# A helical minibinder against an Anaplasma START domain protein

Target, the coenzyme Q-binding protein COQ10 START domain-containing protein from Anaplasma: MPVWWNRFAGEEALAFSAEQLFSIVLDVERYPEFLPWCKEVRVVSRDGSSLVAEVVAGFLSLRGGYTSHVSFCPPRDSQPGWVKVQSTDGVFRLLQSEWRFLPMGSEKTLVKFCIKFSFRQKILQITFDVAADVAKHRIMRAFRARAYELFGNKDLGR

Starting binder, 79 residues: DDEEKERLIEAFREALELLERAAEEEMRKIAELEKRLERAGDDEEEREELEEMIEMHKENANDIGYVYFINKDILEELE

Folding the sequences together gives this model.
């Protein structure tokens, strides 16, 4: 599932393998379990290098939706993995994003993320710009927390 | 730090006001279109066009509501 960022690019090194982090990003039907403001995701088709998902983004009783077209390449040994997302419907006039997973050894990965989007309604673009930095941090924190939940060693916490 | 936080809080309040006004405009358009639909009679082409316009404005209002609640949720954490 794409996340709500303005035109943004960032990177972070995480203490997990590229394969682990790639699997979290690609498992889009699990996004409602940990991402804020994501209500429902349903994969409607999938093949070996792409999938199409219907995304319901919502809060309380309000719902927005869009179709996410995802292409991907798993990491292989020292080669980076990637996930690319595009949507041109629903709330978005255009959404494009890319995740890259660059191995830094077997248990550490440099994650690069970029996103570009515009809403179909200009007022949404303007008013979401206020939230964008905070939303980015909340979503990235949720993603990190998910990695620890799935792959972390509890004896190493705290 | 406090001055930056206060500026951010005001920016969220302004965003919420803009979104409220945008939602009210969508609801006003829906109400007017619904009155026209009640008066359309047997003209199926006009009825279909009005129903499509109503659905478009409902979708607009839902999208506005989504961004409104993201901004409101964040503002509540800042305050």
């Amino acid at each position: 599932m794409p996340v709500w960022w303005n035109r943004f690019a960032g990177e972070e090194a995480l203490a997990f393998s590229a394969e682990q982090l790639f699997s979290i990003v690609l498992d889009v039907e699990r996004y409602p379990e940990f991402l804020p403001w994501c209500k429902e995701v349903r994969v409607v088709s999938r093949d070996g290098s792409s999938l199409v998902a219907e995304v319901v983004a919502g809060f309380l009783s309000l719902r927005g939706g869009y179709t996410s077209h995802v292409s991907f390449c798993p990491p292989r040994d020292s080669q980076p993995g990637w996930v690319k997302v595009q949507s041109t419907d629903g709330v978005f006039r255009l959404l494009q994003s890319e995740w890259r997973f660059l191995p830094m050894g077997s248990e550490k990965t440099l994650v690069k993320f970029c996103i570009k989007f515009s809403f179909r309604q200009k007022i949404l673009q303007i008013t979401f710009d206020v939230a964008a930095d905070v939303a980015k941090h909340r979503i990235m924190r949720a993603f990190r927390a998910r990695a620890y939940e799935l792959f972390g060693n509890k004896d190493l916490g705290r | 730090d406090d001055e930056e936080k206060e500026r951010l809080i005001e920016a969220f309040r302004e965003a919420l006001e803009l979104l409220e006004r945008a939602a009210e405009e969508e609801m006003r358009k829906i109400a007017e279109l619904e009155k026209r639909l009640e008066r359309a009679g047997d003209d199926e082409e006009e009825r279909e066009e009005l129903e499509e316009m109503i659905e478009m404005h409902k979708e607009n209002a839902n999208d506005i509501g989504y961004v409104y609640f993201i901004n409101k949720d964040i503002l509540e954490e800042l305050e």

The site combined a largely hydrophobic helical stretch of the target, from I123 to R138, with neighbouring strands and loops bearing W37, F59 and V91. The binder's first helix lay against target I123, T127, V130 and A131. Its second ran from target Q121 across L124 and F128 to W37 and R138.

Every structure and binding effect described here was predicted by computation, and none was measured. Each round mutated the working design, meaning the best binder so far.

## The first helix beside target V130

Round 1, A11->V, was computed to be strongly negative for binding against the starting design. Binder A11 had only grazed target V130, and valine packed against it. Contacts also shifted along the second helix, where binder D73 lost its hydrogen bond to target W37 and binder I74 left the same ring. The branched side chain may have gained a local contact by disturbing the fit elsewhere.

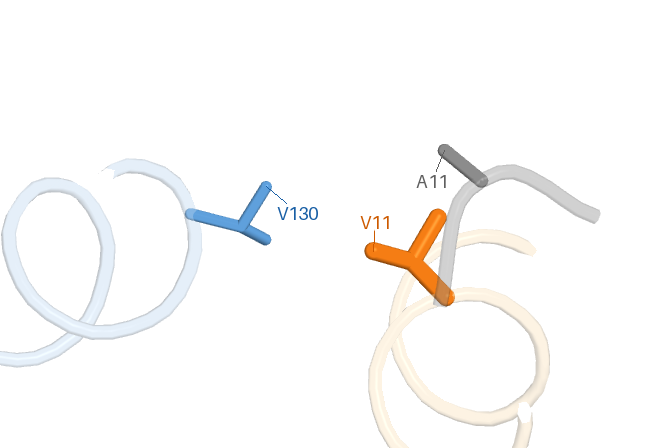
A11->V beside target V130, with the old side chain gray, the new one orange and target residues blue. Only one of the repeated predictions is pictured each time, with dashes for its possible hydrogen bonds; the description keeps to bonds found in a majority of the models.

In round 2, A11->R with E51->R had essentially no predicted effect on binding, and neither was kept. Arginine brushed target V130 much as alanine had, while binder position 51 made no steady target contact in either form. Length alone was evidently no obstacle at position 11, perhaps because a flexible arginine can bend toward solvent.

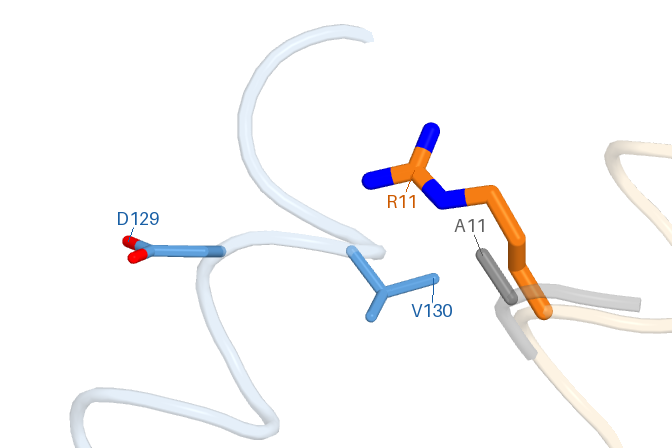
A11->R with target D129 and V130.

## The second helix near target V91 and W37

After round 3, K58->E with D63->G, predicted binding improved, and both mutations entered the working design. Binder position 58 stayed clear of the target. Binder D63 had pressed against target V91, whereas glycine only skimmed target V91, Q121 and L124. Binder V67 also gained target T127, and binder F69 exchanged target L62 for W37. Removing a carboxylate from a greasy surface plausibly helped, though neither mutation was tested alone.

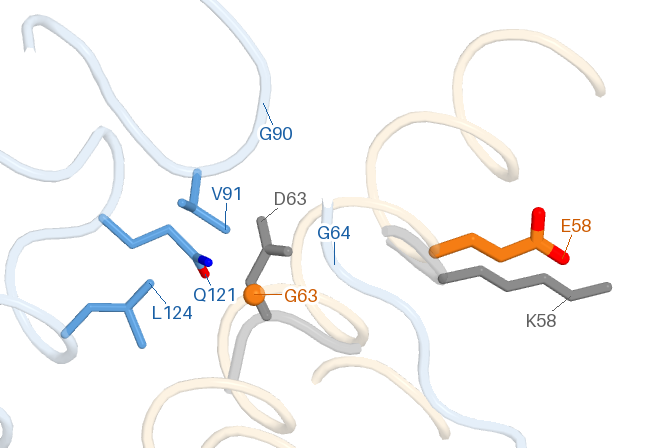
D63->G and K58->E, with target G64, V91, Q121 and L124.

What Y66->W did in round 4 was improve predicted binding, and it was carried forward. In the working design, binder Y66 had packed only on target A57. Tryptophan kept that contact, reached target V91 and F92, and hydrogen-bonded to the backbone of target W37, as tyrosine had in the starting complex. An indole offers a broad nonpolar face and a hydrogen-bond donor, which probably suited this spot.

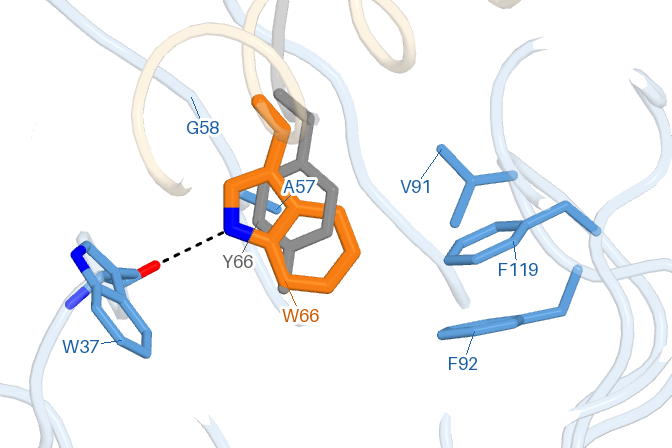
Y66->W among target W37, A57, V91 and F92.

Round 5, W66->R, was computed to be sharply negative for binding relative to the working design. No reliable bound structure emerged to compare with tryptophan's contacts. Arginine can also donate hydrogen bonds, but it would bring a charge and no aromatic ring to the nonpolar target A57, V91 and F92.

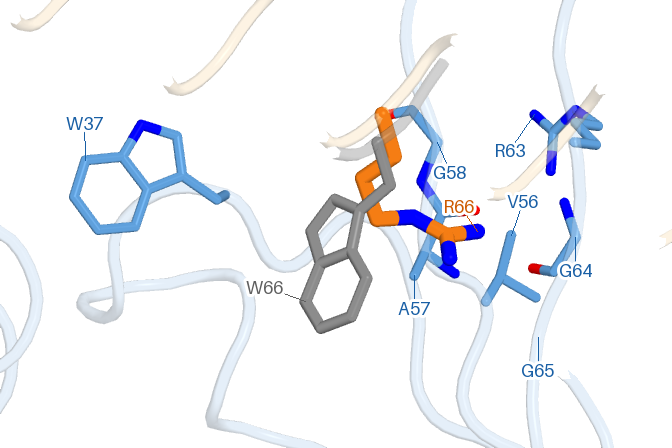
W66->R laid onto the working design's pose, near target W37, A57 and G58.

## Target T127 and the W37, F59 and R138 flank

In round 6, A15->V with E77->K had a very unfavorable predicted effect, and the binder could not be placed with confidence. Binder A15 had sat against target T127, and binder E77 had formed a salt bridge with target R138. Valine might have crowded the first contact and lysine might have repelled the arginine, but their shares could not be separated.

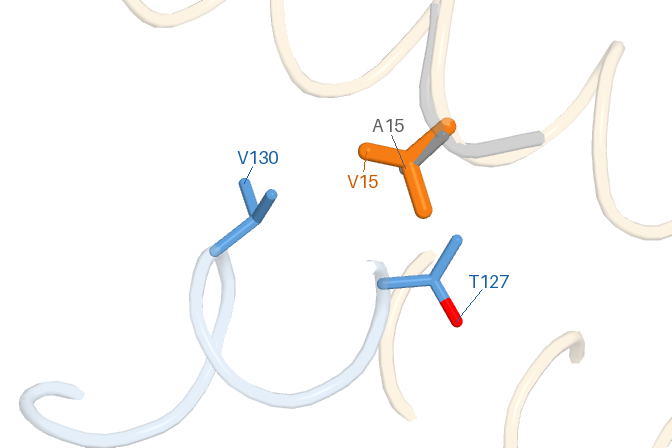
A15->V laid onto the working design's pose, beside target T127 and V130.

Modelled binding after round 7, L19->M with F69->L, was greatly reduced. Methionine still touched target T127, as binder L19 had. At binder position 69, phenylalanine had contacted both target W37 and F59, while leucine kept only F59. That one lost contact did not clearly explain so large a drop.

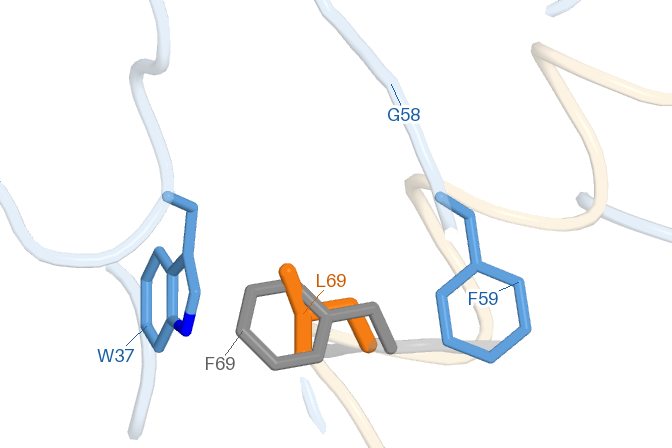
F69->L with target W37, G58 and F59.

Round 8 paired F69->R with E77->A, which did essentially nothing to predicted binding and was not kept. Arginine touched target F59 but not W37, and both binder salt bridges to target R138, from E77 and D73, disappeared. Meanwhile binder W66 gained target F119 and a hydrogen bond to the backbone of target A57. Those gains may have compensated, but neither the ring at 69 nor the salt bridges appeared indispensable.

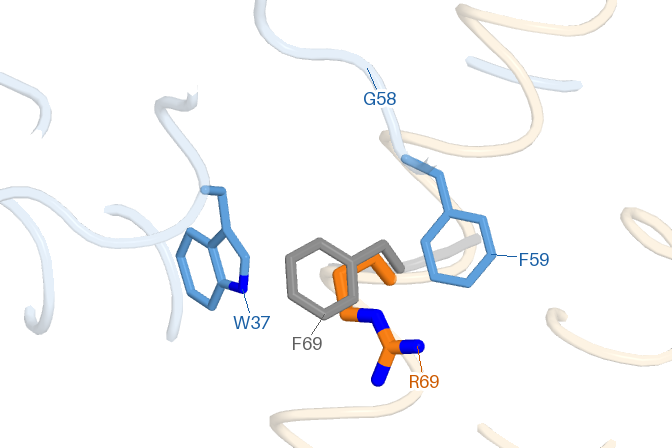
F69->R with target W37, G58 and F59.

Round 9, I74->N, was computed to be heavily negative for binding and yielded no dependable complex. Binder I74 had nestled among target W37, A131 and V134. Asparagine is not much smaller, but its amide needs hydrogen-bond partners that these largely nonpolar surroundings probably could not supply.

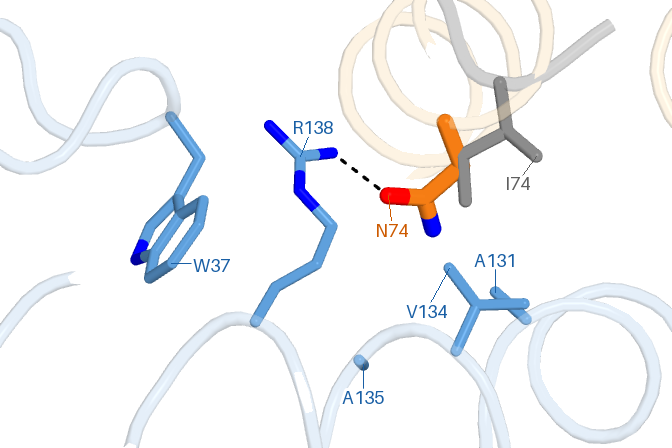
I74->N among target W37, A131, V134, A135 and R138.

In round 10, F69->L alone had a roughly null predicted effect, so phenylalanine stayed. This time leucine held target W37 and let go of F59. Touching just one of the two rings seemed sufficient, which pointed to L19->M, alone or in combination, as the source of the loss in round 7.

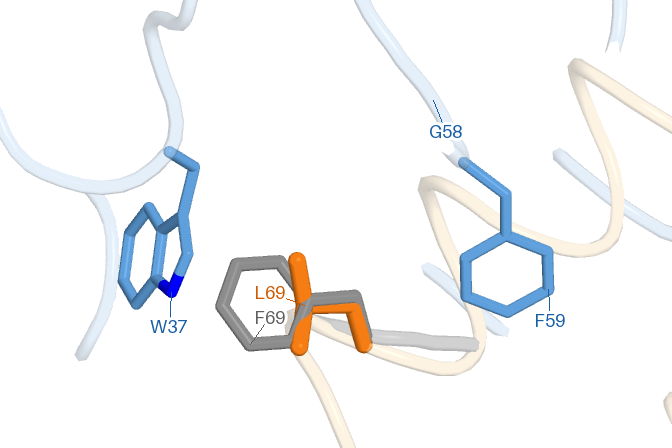
F69->L beside target W37, G58 and F59.

## The central patch around target F128

After round 11, N62->E with I70->F, predicted binding fell steeply. Binder N62 had touched target L62, R63 and G64 and hydrogen-bonded to the R63 backbone; glutamate merely packed on R63. Phenylalanine kept binder I70's contacts with target W37 and F128 and added A131 and A135. However, binder W66 lost its hydrogen bond and its hold on target V91 and F92. The larger ring may have displaced the helix, although the glutamate could also have been responsible.

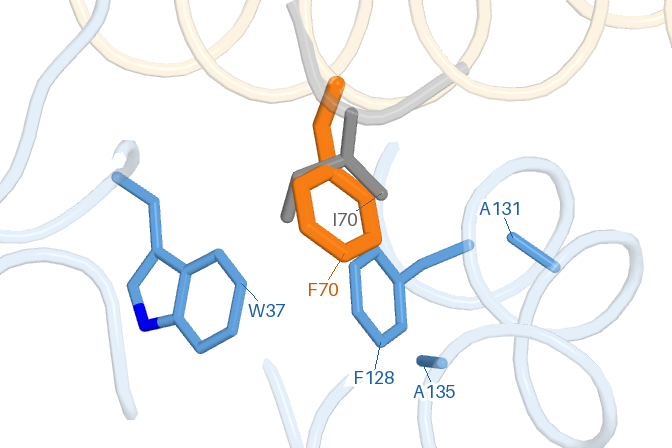
I70->F among target W37, F128, A131 and A135.

What V67->S did in round 12 was reduce predicted binding severely. Binder V67 had fitted among target F119, L124, T127 and F128, and serine reached only L124. Binder N62, W66 and N71 each lost a hydrogen bond to the target backbone. A small polar side chain probably left this hydrophobic hollow underfilled and let the helix shift.

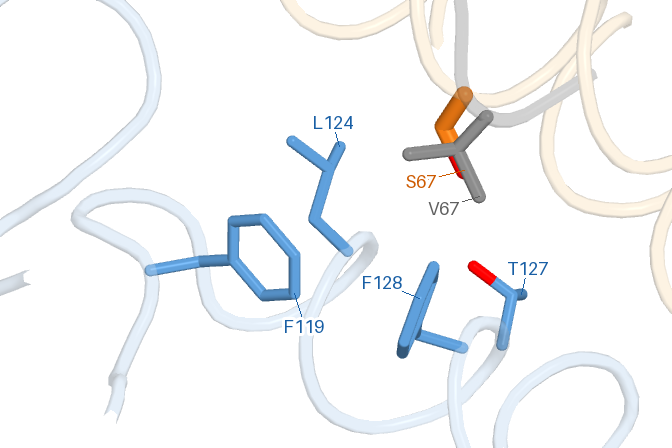
V67->S among target F119, L124, T127 and F128.

Round 13, N62->G with V67->L, was computed to be strongly negative for binding, with no trustworthy arrangement of the two proteins. Glycine removed the binder side chain that had lain along target residues 62 to 64. Leucine preserved valine's hydrophobicity but is longer and branches differently, so it may have fitted poorly against target L124 and F128. This round alone could not distinguish the two.

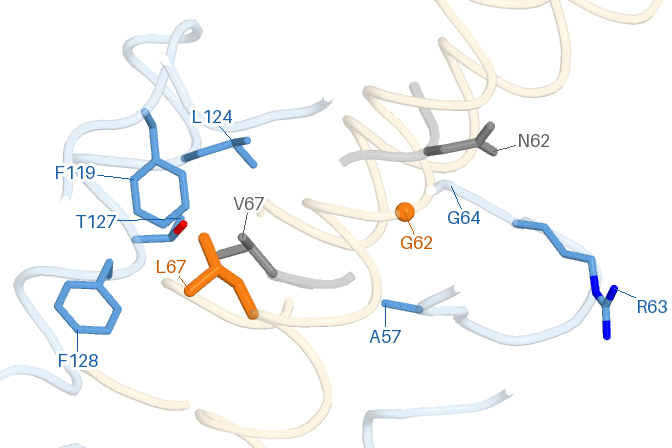
V67->L and N62->G, with target R63, G64, L124 and F128.

## The contacts with target T127 and their neighbours

In round 14, L19->M with E77->Q had a markedly unfavorable predicted effect, and the binder's position became uncertain. The mutations altered binder L19's packing on target T127 and removed the charge facing target R138. Since that charge had been expendable in round 8, and methionine had also featured in round 7, L19->M was the likelier cause.

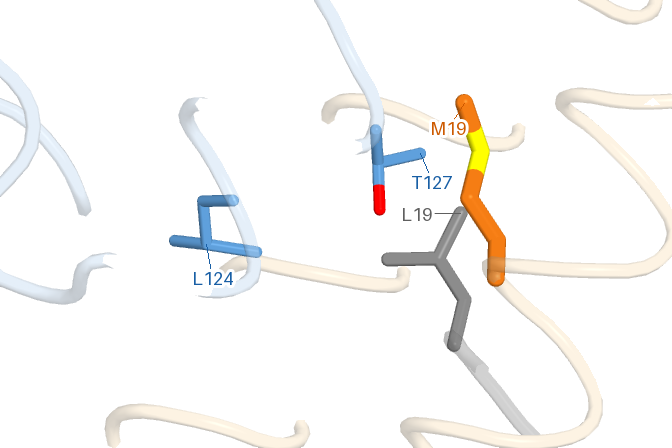
L19->M beside target L124 and T127.

Expected binding after round 15, L19->T with V67->Q, was much reduced, again without a credible complex. Both original binder residues had touched target T127, and V67 had also met target F119, L124 and F128. Making both more polar plausibly weakened the hydrophobic centre of the interface, though either change might have sufficed.

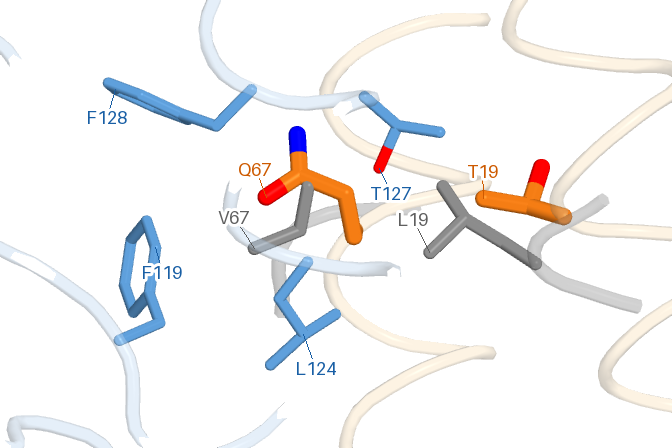
V67->Q and L19->T, with target F119, L124, T127 and F128.

## The edges and the end of the second helix

What F69->V with E77->R did in round 16 was lower predicted binding drastically, leaving no well-defined pose. Valine has less reach than binder F69 toward target W37 and F59, and arginine replaced a salt bridge to target R138 with a like charge. Repulsion would also fit round 6, but both rounds included a second mutation.

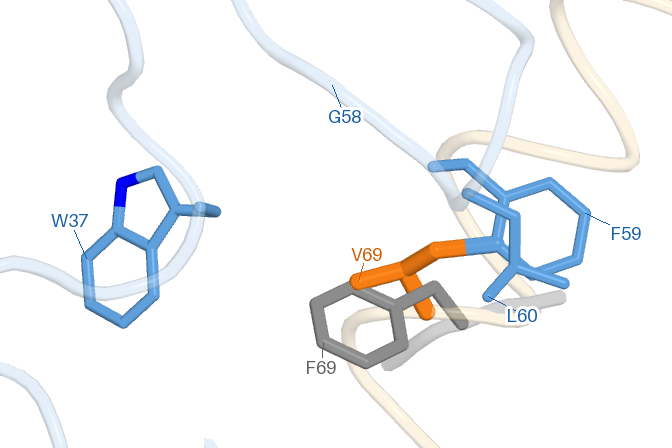
F69->V with target W37, G58, F59 and L60.

Round 17, A11->R with N62->G, was computed to be positive for binding, and both joined the working design. Arginine lightly touched target D129 and V130, without a salt bridge. Glycine gave up binder N62's hydrogen bond and only skimmed target G58, L62, R63 and G64, while binder Y68 gained target F59. Less bulk may have let the helix settle against the target strands, though neither mutation was isolated. Glycine's acceptance here made V67->L the likelier problem in round 13.

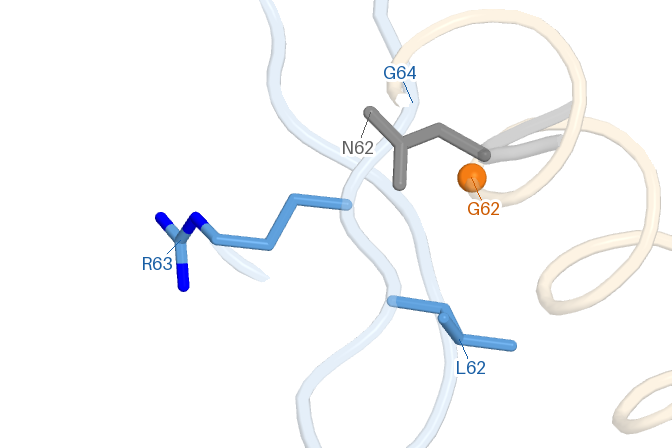
N62->G beside target L62, R63 and G64.

In round 18, the predicted effect of L18->A was about null, and leucine was retained. Binder L18 had packed on target I123 and T127, which alanine hardly reached. That packing apparently contributed little, in contrast to what the paired mutations suggested for neighbouring L19.

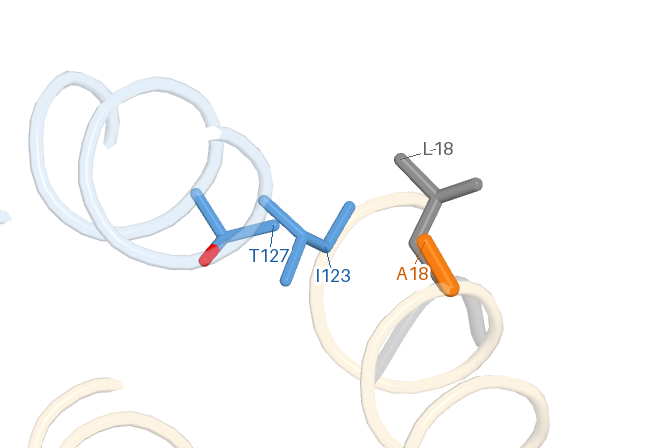
L18->A with target I123 and T127.

After round 19, N71->S with I74->D, modelled binding was far weaker. Serine lost binder N71's hydrogen bond to the backbone of target T127. Aspartate formed a salt bridge with target R138 and still touched V134, but gave up binder I74's contacts with target W37, A131 and A135. Binder L18 and A22 also left target I123. As round 9 suggested, a polar group was probably a poor substitute at position 74, although the serine may have shared the cost.

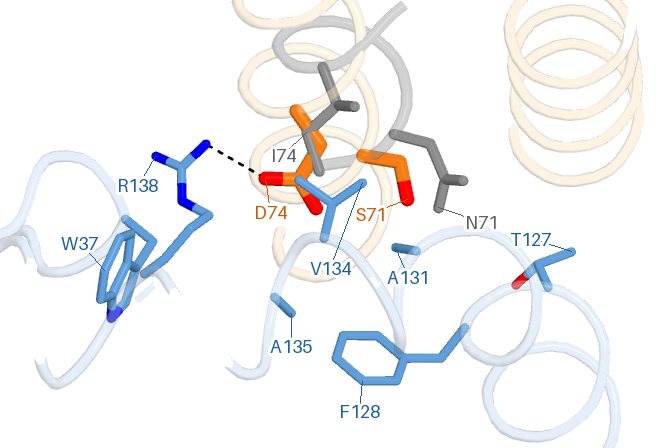
I74->D and N71->S, with target W37, T127, A131, V134 and R138.

## The whole interface

The best design came from round 17 and carried A11->R, K58->E, N62->G, D63->G and Y66->W. Its interface was modelled with confidence, and its predicted binding was far better than the starting binder's.

Final binder: DDEEKERLIERFREALELLERAAEEEMRKIAELEKRLERAGDDEEEREELEEMIEMHEENAGGIGWVYFINKDILEELE

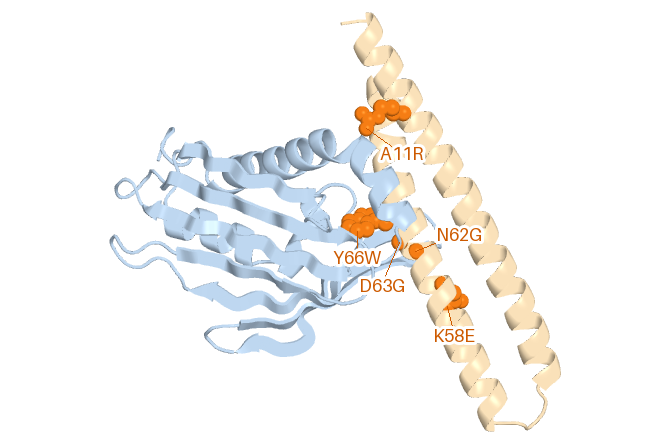
The final complex, with the target pale blue, the binder pale orange and side chains that differ from the start as orange spheres.

The predictions favored a closely fitted hydrophobic core on the binder's second helix: tryptophan at 66 against target A57, V91 and F92, a compact valine at 67 against target L124 and F128, and isoleucine at 74 against target W37, A131 and V134. Paired mutations gave less direct support for keeping binder A15, L19, I70 and N71, and for glycines at 62 and 63, where the two proteins came close.

Binder positions 18 and 69 were more forgiving, and the salt bridges to target R138 could be lost in at least one setting. The predictions argued against polar or charged side chains in the core and valine at binder position 11, and more tentatively against extra bulk at 67 or 70 and a positive charge at 77. They favored preserving the fit of the whole second helix over adding one local contact.